# Mutating a nanobody against a bacterial HEPN domain protein

The target is a bacterial HEPN domain-containing protein, possibly one domain of a longer chain. The site lies on its helices and mixes hydrophobic, polar and charged side chains.

Target sequence: MDIQKVKNYWLEEAEDDLRVMYHLFESRDYSYALFFGHLTAEKILKALYVVRNKEHAPYSHNLERVAVLSGIELTDDMSSQLEKISRYNIESRYPDDMREFRKLCTEEFTQNEISQIEEIFKWVRSMLI

Starting nanobody: EVQLVESGGGLVQPGGSLRLSCAASGRTDSINALGWFRQAPGKGRELVASINLDIDIPYYPDSVEGRFTISRDNAKRMVYLQMNSLRAEDTAVYYCAAKEGSGGVFQFNYWGQGTQVTVSS

The two are predicted to dock like this:
């Protein structure tokens, strides 16, 4: 397995999803913006997994699990943030949950969550060295 | 406490290129995002490029994607906008902008005075 090639796949996928997150925020599609924010976080954590474990990333959408498997020692605050962001995976939501989630996603709320996703992205990317 | 000064505007033919520069001065240590906006006569201000400095990934709206490129030189405290394949609808006053603090690439606190770009045959 070419570790660098597999790591770059996940990193480039994460960067693409980050750009989609920004496009969706500009078009005021706030819940979908956060869905792509969660994808960004998942994929950059998988890039770290590949670098740290020298194997393909696990089939998991649980951000805390991937972070721990990648050797990150999570504080309670970091664990809570990753759990919250994992909940932005709208593909697993029932229709009633989607309506409530869309109501939560005001412009101000979504901006704050994007800022947290950017911090996670920067933080995990710094570990890819 | 941050000052932004644009330069490089001018008259250019359709299909041509122009490079805008923005010099930043003052307390730039707290700046987390840079951007370029434009305003055509009688229209609102429109984002055309931005970049979060912490993650270094630019954002472009569809109207300029593939034609405009934001870049920077941290040592010189400069930000640039390379504009290629210019069209008449790109005619506007272009503003450099900066954001203090974290959060998004769409809300900006500091603005330059603008530089005119005119695309005309």
């Amino acid at each position: 397995m070419d570790i660098q090639k597999v790591k770059n796949y996940w990193l480039e996928e994460a960067e693409d999803d980050l750009r989609v997150m920004y496009h969706l925020f500009e078009s005021r599609d706030y819940s979908y913006a956060l869905f792509f924010g969660h994808l960004t976080a998942e994929k950059i954590l998988k890039a770290l997994y590949v670098v740290r474990n020298k194997e393909h990333a696990p089939y998991s959408h649980n951000l805390e699990r991937v972070a721990v498997l990648s050797g990150i020692e999570l504080t309670d605050d970091m664990s809570s943030q990753l759990e919250k962001i994992s909940r932005y995976n709208i593909e697993s939501r029932y229709p009633d949950d989607m309506r409530e989630f869309r109501k939560l996603c005001t412009e101000e709320f979504t901006q704050n969550e994007i800022s947290q996703i950017e911090e996670i992205f920067k933080w995990v990317r710094s570990m890819l060295i | 406490e941050v000052q932004l000064v644009e330069s490089g505007g001018g008259l250019v033919q359709p299909g041509g290129s122009l490079r805008l520069s923005c010099a930043a001065s003052g307390r730039t240590d707290s700046i987390n995002a840079l951007g370029w906006f434009r305003q055509a006569p009688g229209k609102g201000r429109e984002l055309v490029a931005s970049i979060n400095l912490d993650i270094d990934i630019p954002y472009y709206p569809d109207s300029v994607e593939g034609r405009f490129t934001i870049s920077r030189d941290n040592a010189k405290r400069m930000v640039y906008l390379q504009m290629n394949s210019l069209r008449a609808e790109d005619t506007a006053v272009y503003y450099c902008a900066a954001k203090e603090g974290s959060g998004g690439v769409f809300q900006f606190n500091y603005w330059g005075q603008g530089t005119q770009v005119t695309v005309s045959s």

All structures and binding effects here are computed, and none is measured. Numbering runs sequentially along each chain, without an antibody scheme. Every mutation is in the nanobody, and each variant is built on and compared with the reference, the best design so far.

## 1. Positions 57 and 103

The mutations are I to L at position 57 and G to D at position 103. In CDR2, I57 packs against target E15, L18, R19 and F121; in CDR3, the G103 backbone hydrogen-bonds to target S115.

The variant underperforms in silico and yields no reliable pose. Leucine's different branching may fit poorly, or aspartate may be unwelcome near target E118.

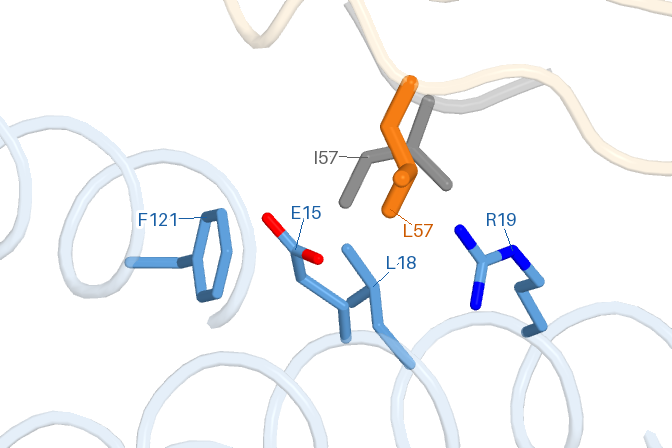
I to L at position 57 beside target E15, L18, R19 and F121, with the old side chain gray, the new one orange and target residues blue. Each close-up shows one of several predicted models, with close polar atoms joined by dashes; only those that persist from model to model count as bonds in the text.

## 2. Position 103

G to R at position 103 replaces the glycine bonded to target S115.

This variant is far superior by the score and becomes the reference. R103 only grazes S115, so its own contacts do not explain the gain. The loop may settle differently: binder V105 gains packing against target F25 and a backbone hydrogen bond to Q111. Binder Y59 also adds a hydrogen bond to target H23.

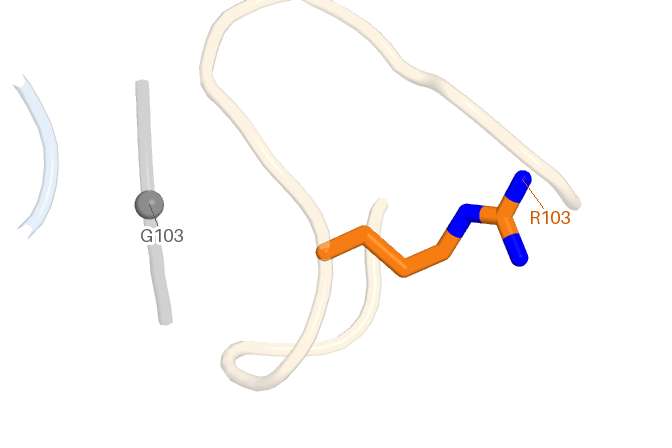
G to R at position 103, with the old binder laid onto the new pose.

## 3. Positions 34, 58 and 107

This variant combines L to Y at position 34, P to A at position 58 and Q to E at position 107. L34 has no steady target contact, P58 brushes target R19, and Q107 packs against and hydrogen-bonds to target Q111.

It is about level by the score, so the reference stays. The new glutamate keeps the Q111 contacts but sits near a like charge, target E107. Binder I57 loses its packing against target F121, and V105 against Q111. These costs may be small or offset.

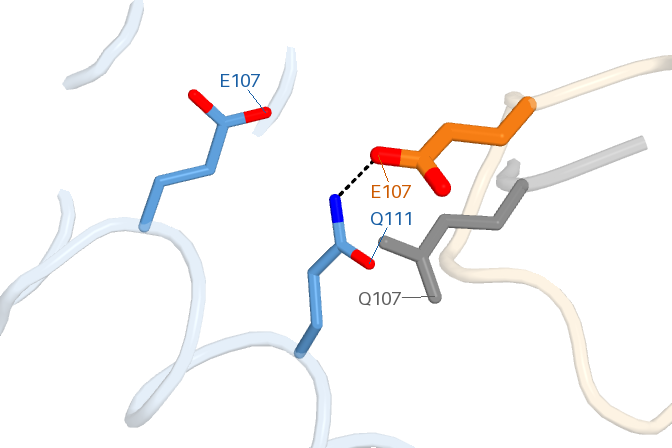
Q to E at position 107 beside target E107 and Q111.

## 4. Positions 55 and 59

I to F at position 55 accompanies Y to S at position 59. I55 rests on target F121 and K122, its backbone bonded to R125. Y59 lies against target Y22, H23 and E26, hydrogen-bonding to the last two.

Binding is predicted to be greatly impaired, and the pose is uncertain. Serine probably cannot cover the surface tyrosine does, and phenylalanine may crowd its neighbors.

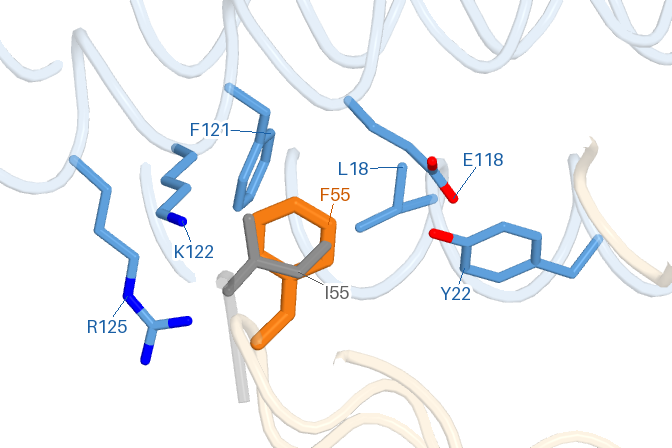
I to F at position 55 among target L18, E118, F121, K122 and R125.

## 5. Positions 55, 104 and 107

Here I to F at position 55 joins G to H at position 104 and Q to H at position 107. I55 packs against target F121 and K122, G104 skims target Q111 and S115, and Q107 bonds to Q111.

The variant underperforms badly in silico, without a dependable pose. The added rings may be too bulky, but their effects cannot be separated.

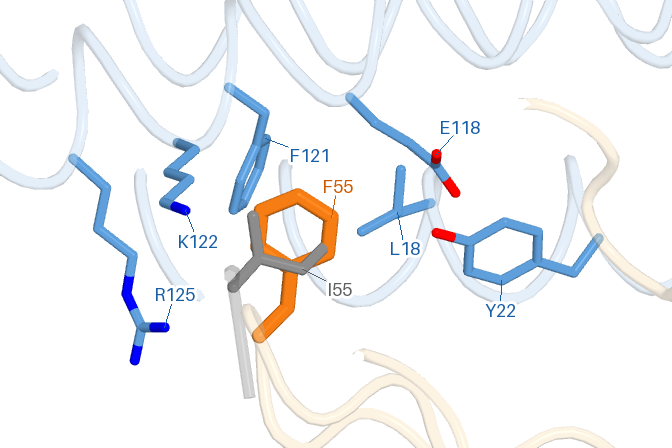
I to F at position 55 near target F121, K122 and R125.

## 6. Positions 32, 100 and 105

The mutations are N to Y at position 32, E to D at position 100 and V to I at position 105. Only V105 steadily touches the target, packing against Y22, F25, Q111 and I114, with a backbone bond to Q111.

The result is far inferior by the score and has no trustworthy pose. Isoleucine may overfill valine's space, or the other mutations may disturb the loops.

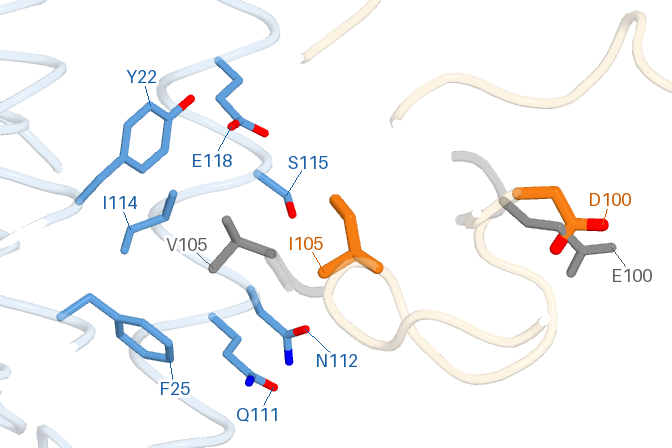
V to I at position 105 and E to D at position 100, laid onto the reference pose near target Y22, F25, Q111 and I114.

## 7. Position 55

I to F at position 55 now stands alone, replacing the side chain against target F121 and K122.

It is predicted to impair binding. F55 keeps isoleucine's contacts and also reaches target L18 and E118. However, binder N52 loses its hydrogen bond to E118, and binder D54 its backbone bond to target R125. The ring seems to gain packing by displacing polar neighbors.

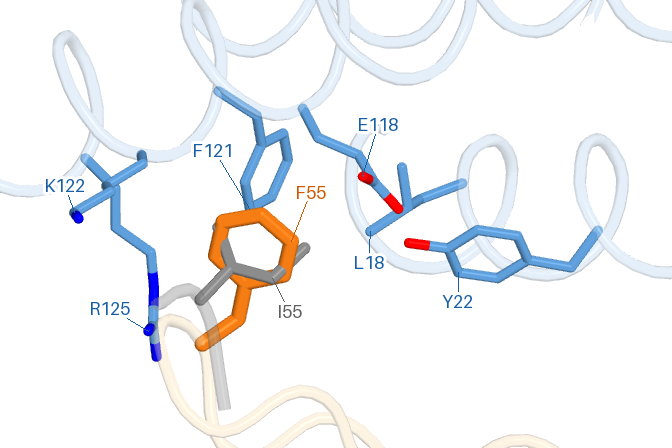
I to F at position 55 with target L18, Y22, E118, F121, K122 and R125.

## 8. Position 106

F to P at position 106 replaces a ring that packs against target Y22 and F25.

The variant underperforms by a wide margin in silico, and its placement is unresolved. Proline likely gives up the aromatic packing and may also bend the backbone unfavorably.

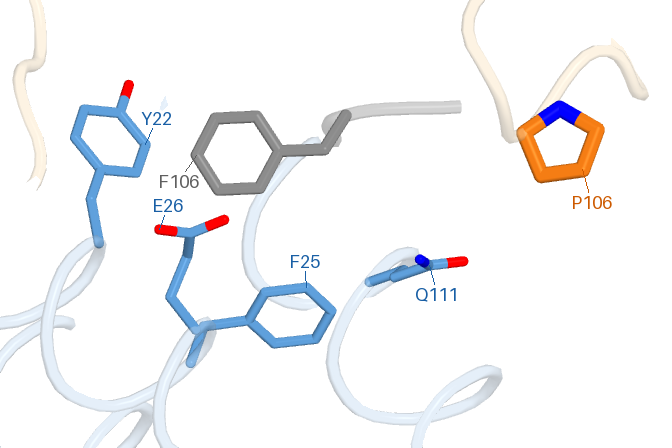
F to P at position 106, laid onto the reference pose beside target Y22, F25, E26 and Q111.

## 9. Position 101

G to S at position 101 alters a CDR3 residue with no steady target contact.

Predicted binding is severely impaired, and no reliable pose emerges. Contacts offer no explanation; serine may change the loop's preferred shape.

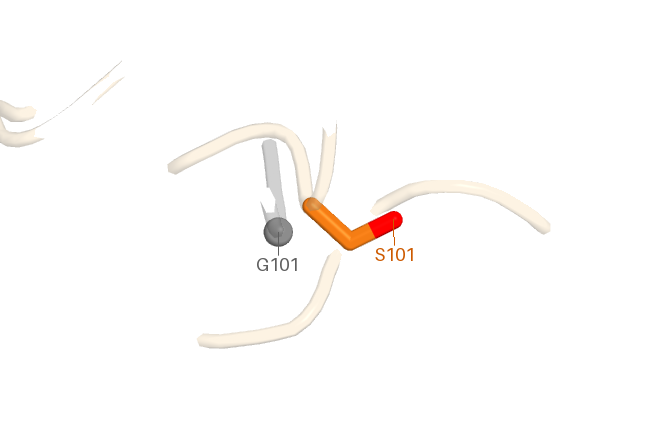
G to S at position 101, laid onto the reference pose.

## 10. Positions 32, 33 and 104

This variant carries N to Q at position 32, A to S at position 33 and G to P at position 104. The two CDR1 residues have no steady target contact, while G104 lightly touches target Q111 and S115.

It outperforms the reference in silico, and all three mutations carry forward. P104 packs against Q111, while Q32 and S33 still make no steady contact. Binder Y59 loses its hydrogen bond to target E26, and V105 its packing against target Y22 and F25. Proline may stiffen the loop usefully, though its contribution is not isolated.

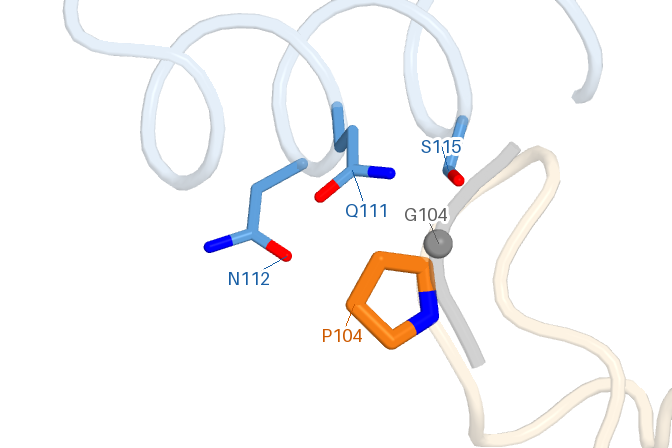
G to P at position 104 beside target Q111, N112 and S115.

## 11. Positions 103, 104 and 107

R to G at position 103 and P to G at position 104 come with Q to E at position 107. R103 grazes target S115, while P104 and Q107 both contact target Q111.

The variant is far inferior by the score. G104 gains a backbone bond to Q111, and binder V105 trades packing against Q111 for target Y22 and F25. Binder Y60 gains a backbone bond to target H23, but I55 loses target K122. Restored glycines may loosen the loop, and the new glutamate again sits near a like charge.

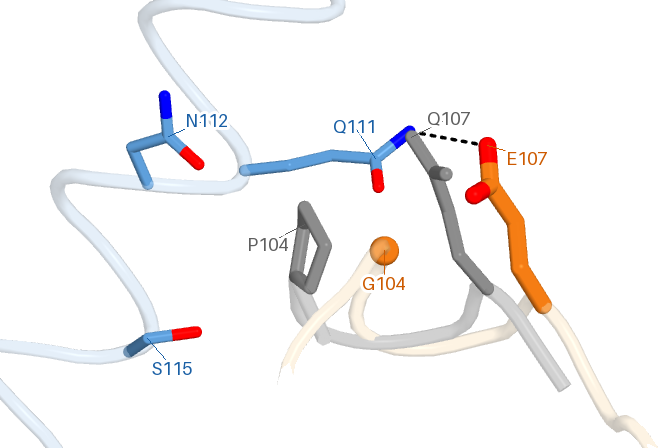
Q to E at position 107 and P to G at position 104 beside target Q111, N112 and S115.

## 12. Positions 55, 104 and 106

The mutations are I to P at position 55, P to D at position 104 and F to L at position 106. I55 packs against target F121 and K122, P104 against Q111, and F106 against Y22, F25 and E26.

Together they are predicted to impair binding greatly, leaving the pose in doubt. Packing may suffer at both ends of the interface.

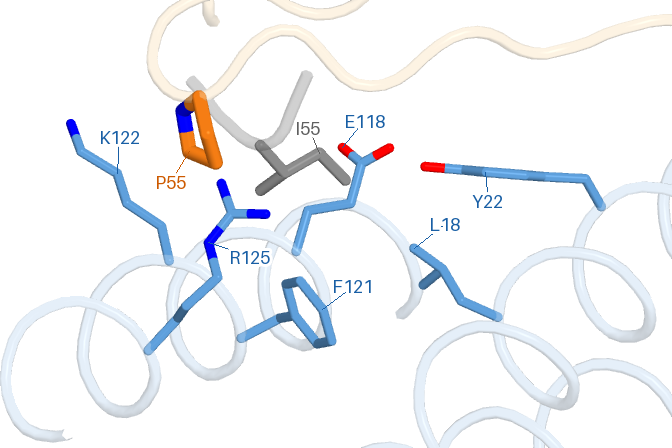
I to P at position 55, laid onto the reference pose near target F121, K122 and R125.

## 13. Positions 52, 54 and 59

This variant has N to S at position 52, D to S at position 54 and Y to W at position 59. N52 hydrogen-bonds to target E118. D54 forms a salt bridge with target K122 and a backbone bond to R125, and Y59 lies against target Y22, H23 and E26.

It underperforms heavily in silico, with no convincing pose. Serine cannot form the salt bridge and may fall short of E118, while tryptophan may be too broad.

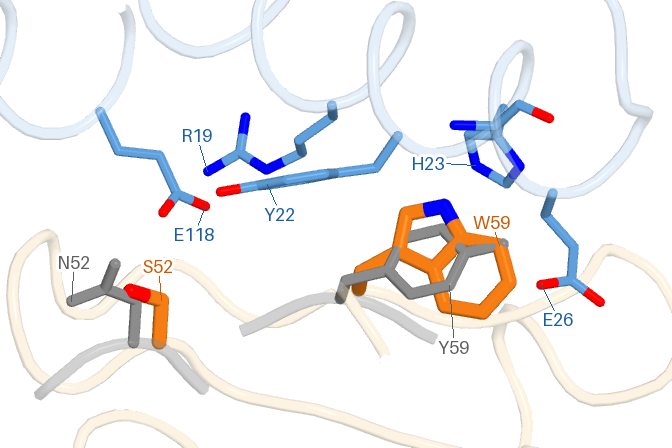
Y to W at position 59 and N to S at position 52, with target Y22, H23, E26 and E118.

## 14. Positions 55 and 104

I to F at position 55 is paired with P to Q at position 104. I55 contacts target F121, K122 and R125, and P104 rests on target Q111.

The variant is markedly inferior by the score and lacks a dependable pose. Phenylalanine is already unfavorable alone, and losing proline's rigidity may add to the cost.

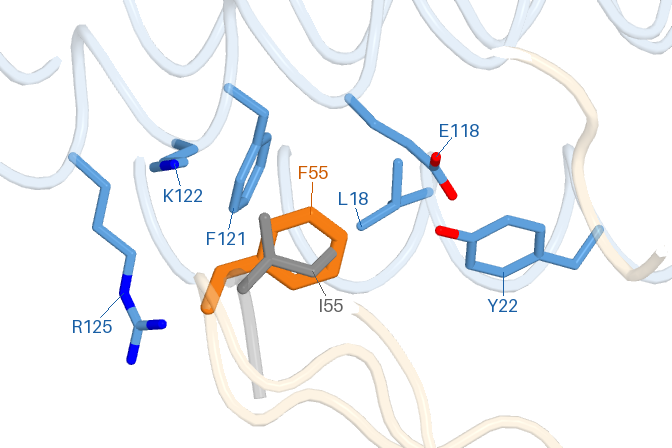
I to F at position 55 near target L18, F121, K122 and R125.

## 15. Positions 101 and 109

G to P at position 101 and N to Q at position 109 change CDR3 residues without steady target contacts.

The pair is predicted to improve binding, and this variant becomes the reference. Neither new residue steadily touches the target, but binder framework residue Y60 gains a backbone hydrogen bond to target H23. Proline may favor a useful loop shape that serine at 101 does not, although Q109 could also be responsible.

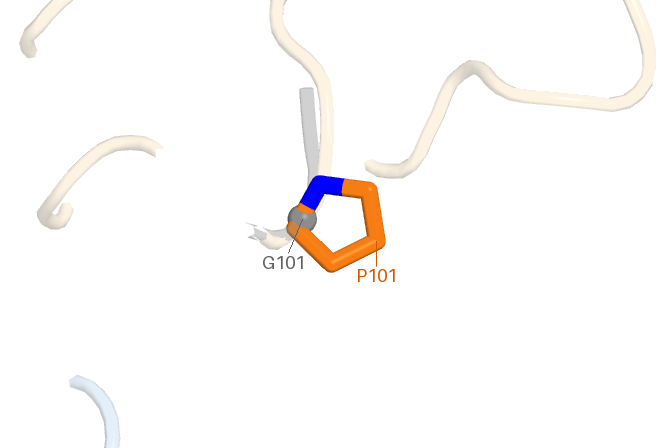
G to P at position 101.

## 16. Positions 52, 59 and 104

The mutations are N to S at position 52, Y to R at position 59 and P to I at position 104. N52 bonds to target E118, Y59 packs against target Y22, H23 and E26, and P104 against Q111.

The variant underperforms sharply in silico, and its pose is unreliable. Arginine could in principle pair with E26, but it may replace a flat ring poorly. The other mutations may share the blame.

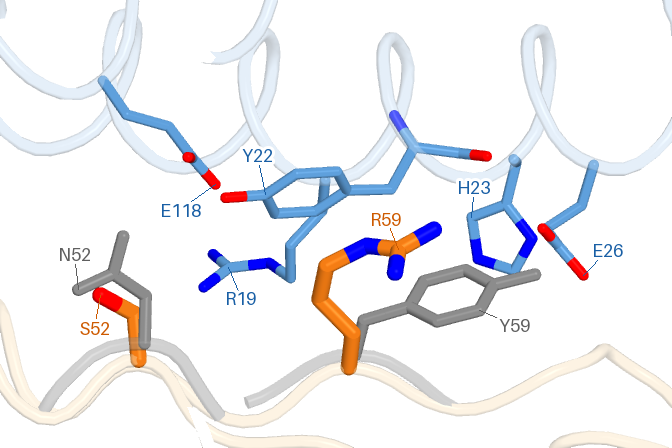
Y to R at position 59 and N to S at position 52, laid onto the reference pose near target Y22, H23, E26 and E118.

## 17. Positions 34 and 103

L to Y at position 34 accompanies R to G at position 103. Neither old residue steadily contacts the target in this reference.

The result is far inferior by the score. G103 brushes target S115 and Y34 makes no steady contact, while the backbone bonds from binder Y60 to target H23 and binder V105 to target Q111 disappear. Given variants 2 and 3, losing arginine is the likelier cause, perhaps through loop shape.

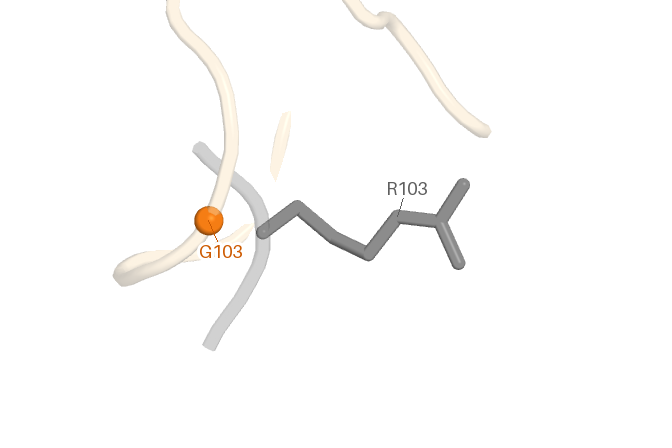
R to G at position 103.

## 18. Positions 59 and 105

Y to R at position 59 joins V to I at position 105. Y59 lies against target Y22, H23 and E26. V105 packs against target Q111 and I114, with backbone bonds to Q111 and S115.

Binding is predicted to be strongly impaired, and no credible pose results. Losing the ring or enlarging valine could each be responsible; neither is tested alone.

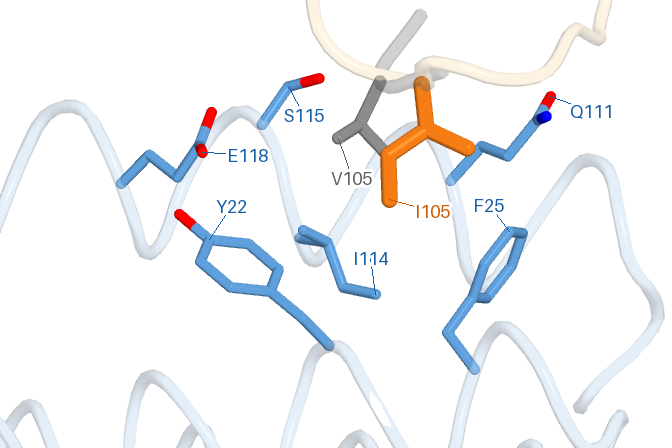
V to I at position 105 among target Y22, F25, Q111, I114 and S115.

## The resulting design and its lessons

Variant 15 is the best overall, far superior to the start by the score, with a moderately confident predicted interface. It carries Q32, S33, P101, R103, P104 and Q109.

Its sequence: EVQLVESGGGLVQPGGSLRLSCAASGRTDSIQSLGWFRQAPGKGRELVASINLDIDIPYYPDSVEGRFTISRDNAKRMVYLQMNSLRAEDTAVYYCAAKEPSRPVFQFQYWGQGTQVTVSS

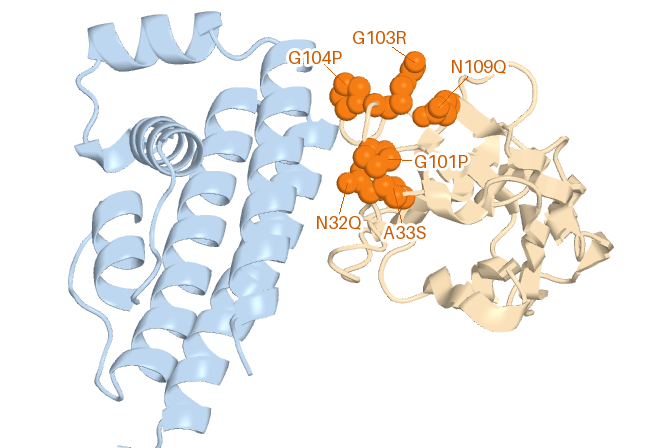
The final complex, with the target pale blue, the binder pale orange and side chains that differ from the start as orange spheres.

In CDR2, the predictions favor aliphatic I55 and I57 against the target patch around L18 and F121. Beside them, polar N52 meets target E118 and acidic D54 meets target K122. Aromatic binder residues Y59 and F106 cover the surface around target Y22, H23, F25 and E26. Compact V105 fits against target Q111 and I114, while Q107 hydrogen-bonds to Q111. Many of these preferences rest on combined mutations and remain tentative.

The predictions also favor a CDR3 with arginine at 103 and, less certainly, prolines at 101 and 104, probably for loop shape more than direct contact. The clearest things to avoid are phenylalanine at 55, serine at 101, glycine at 103 and proline at 106. Every variant that replaces Y59 or enlarges V105 also underperforms in silico.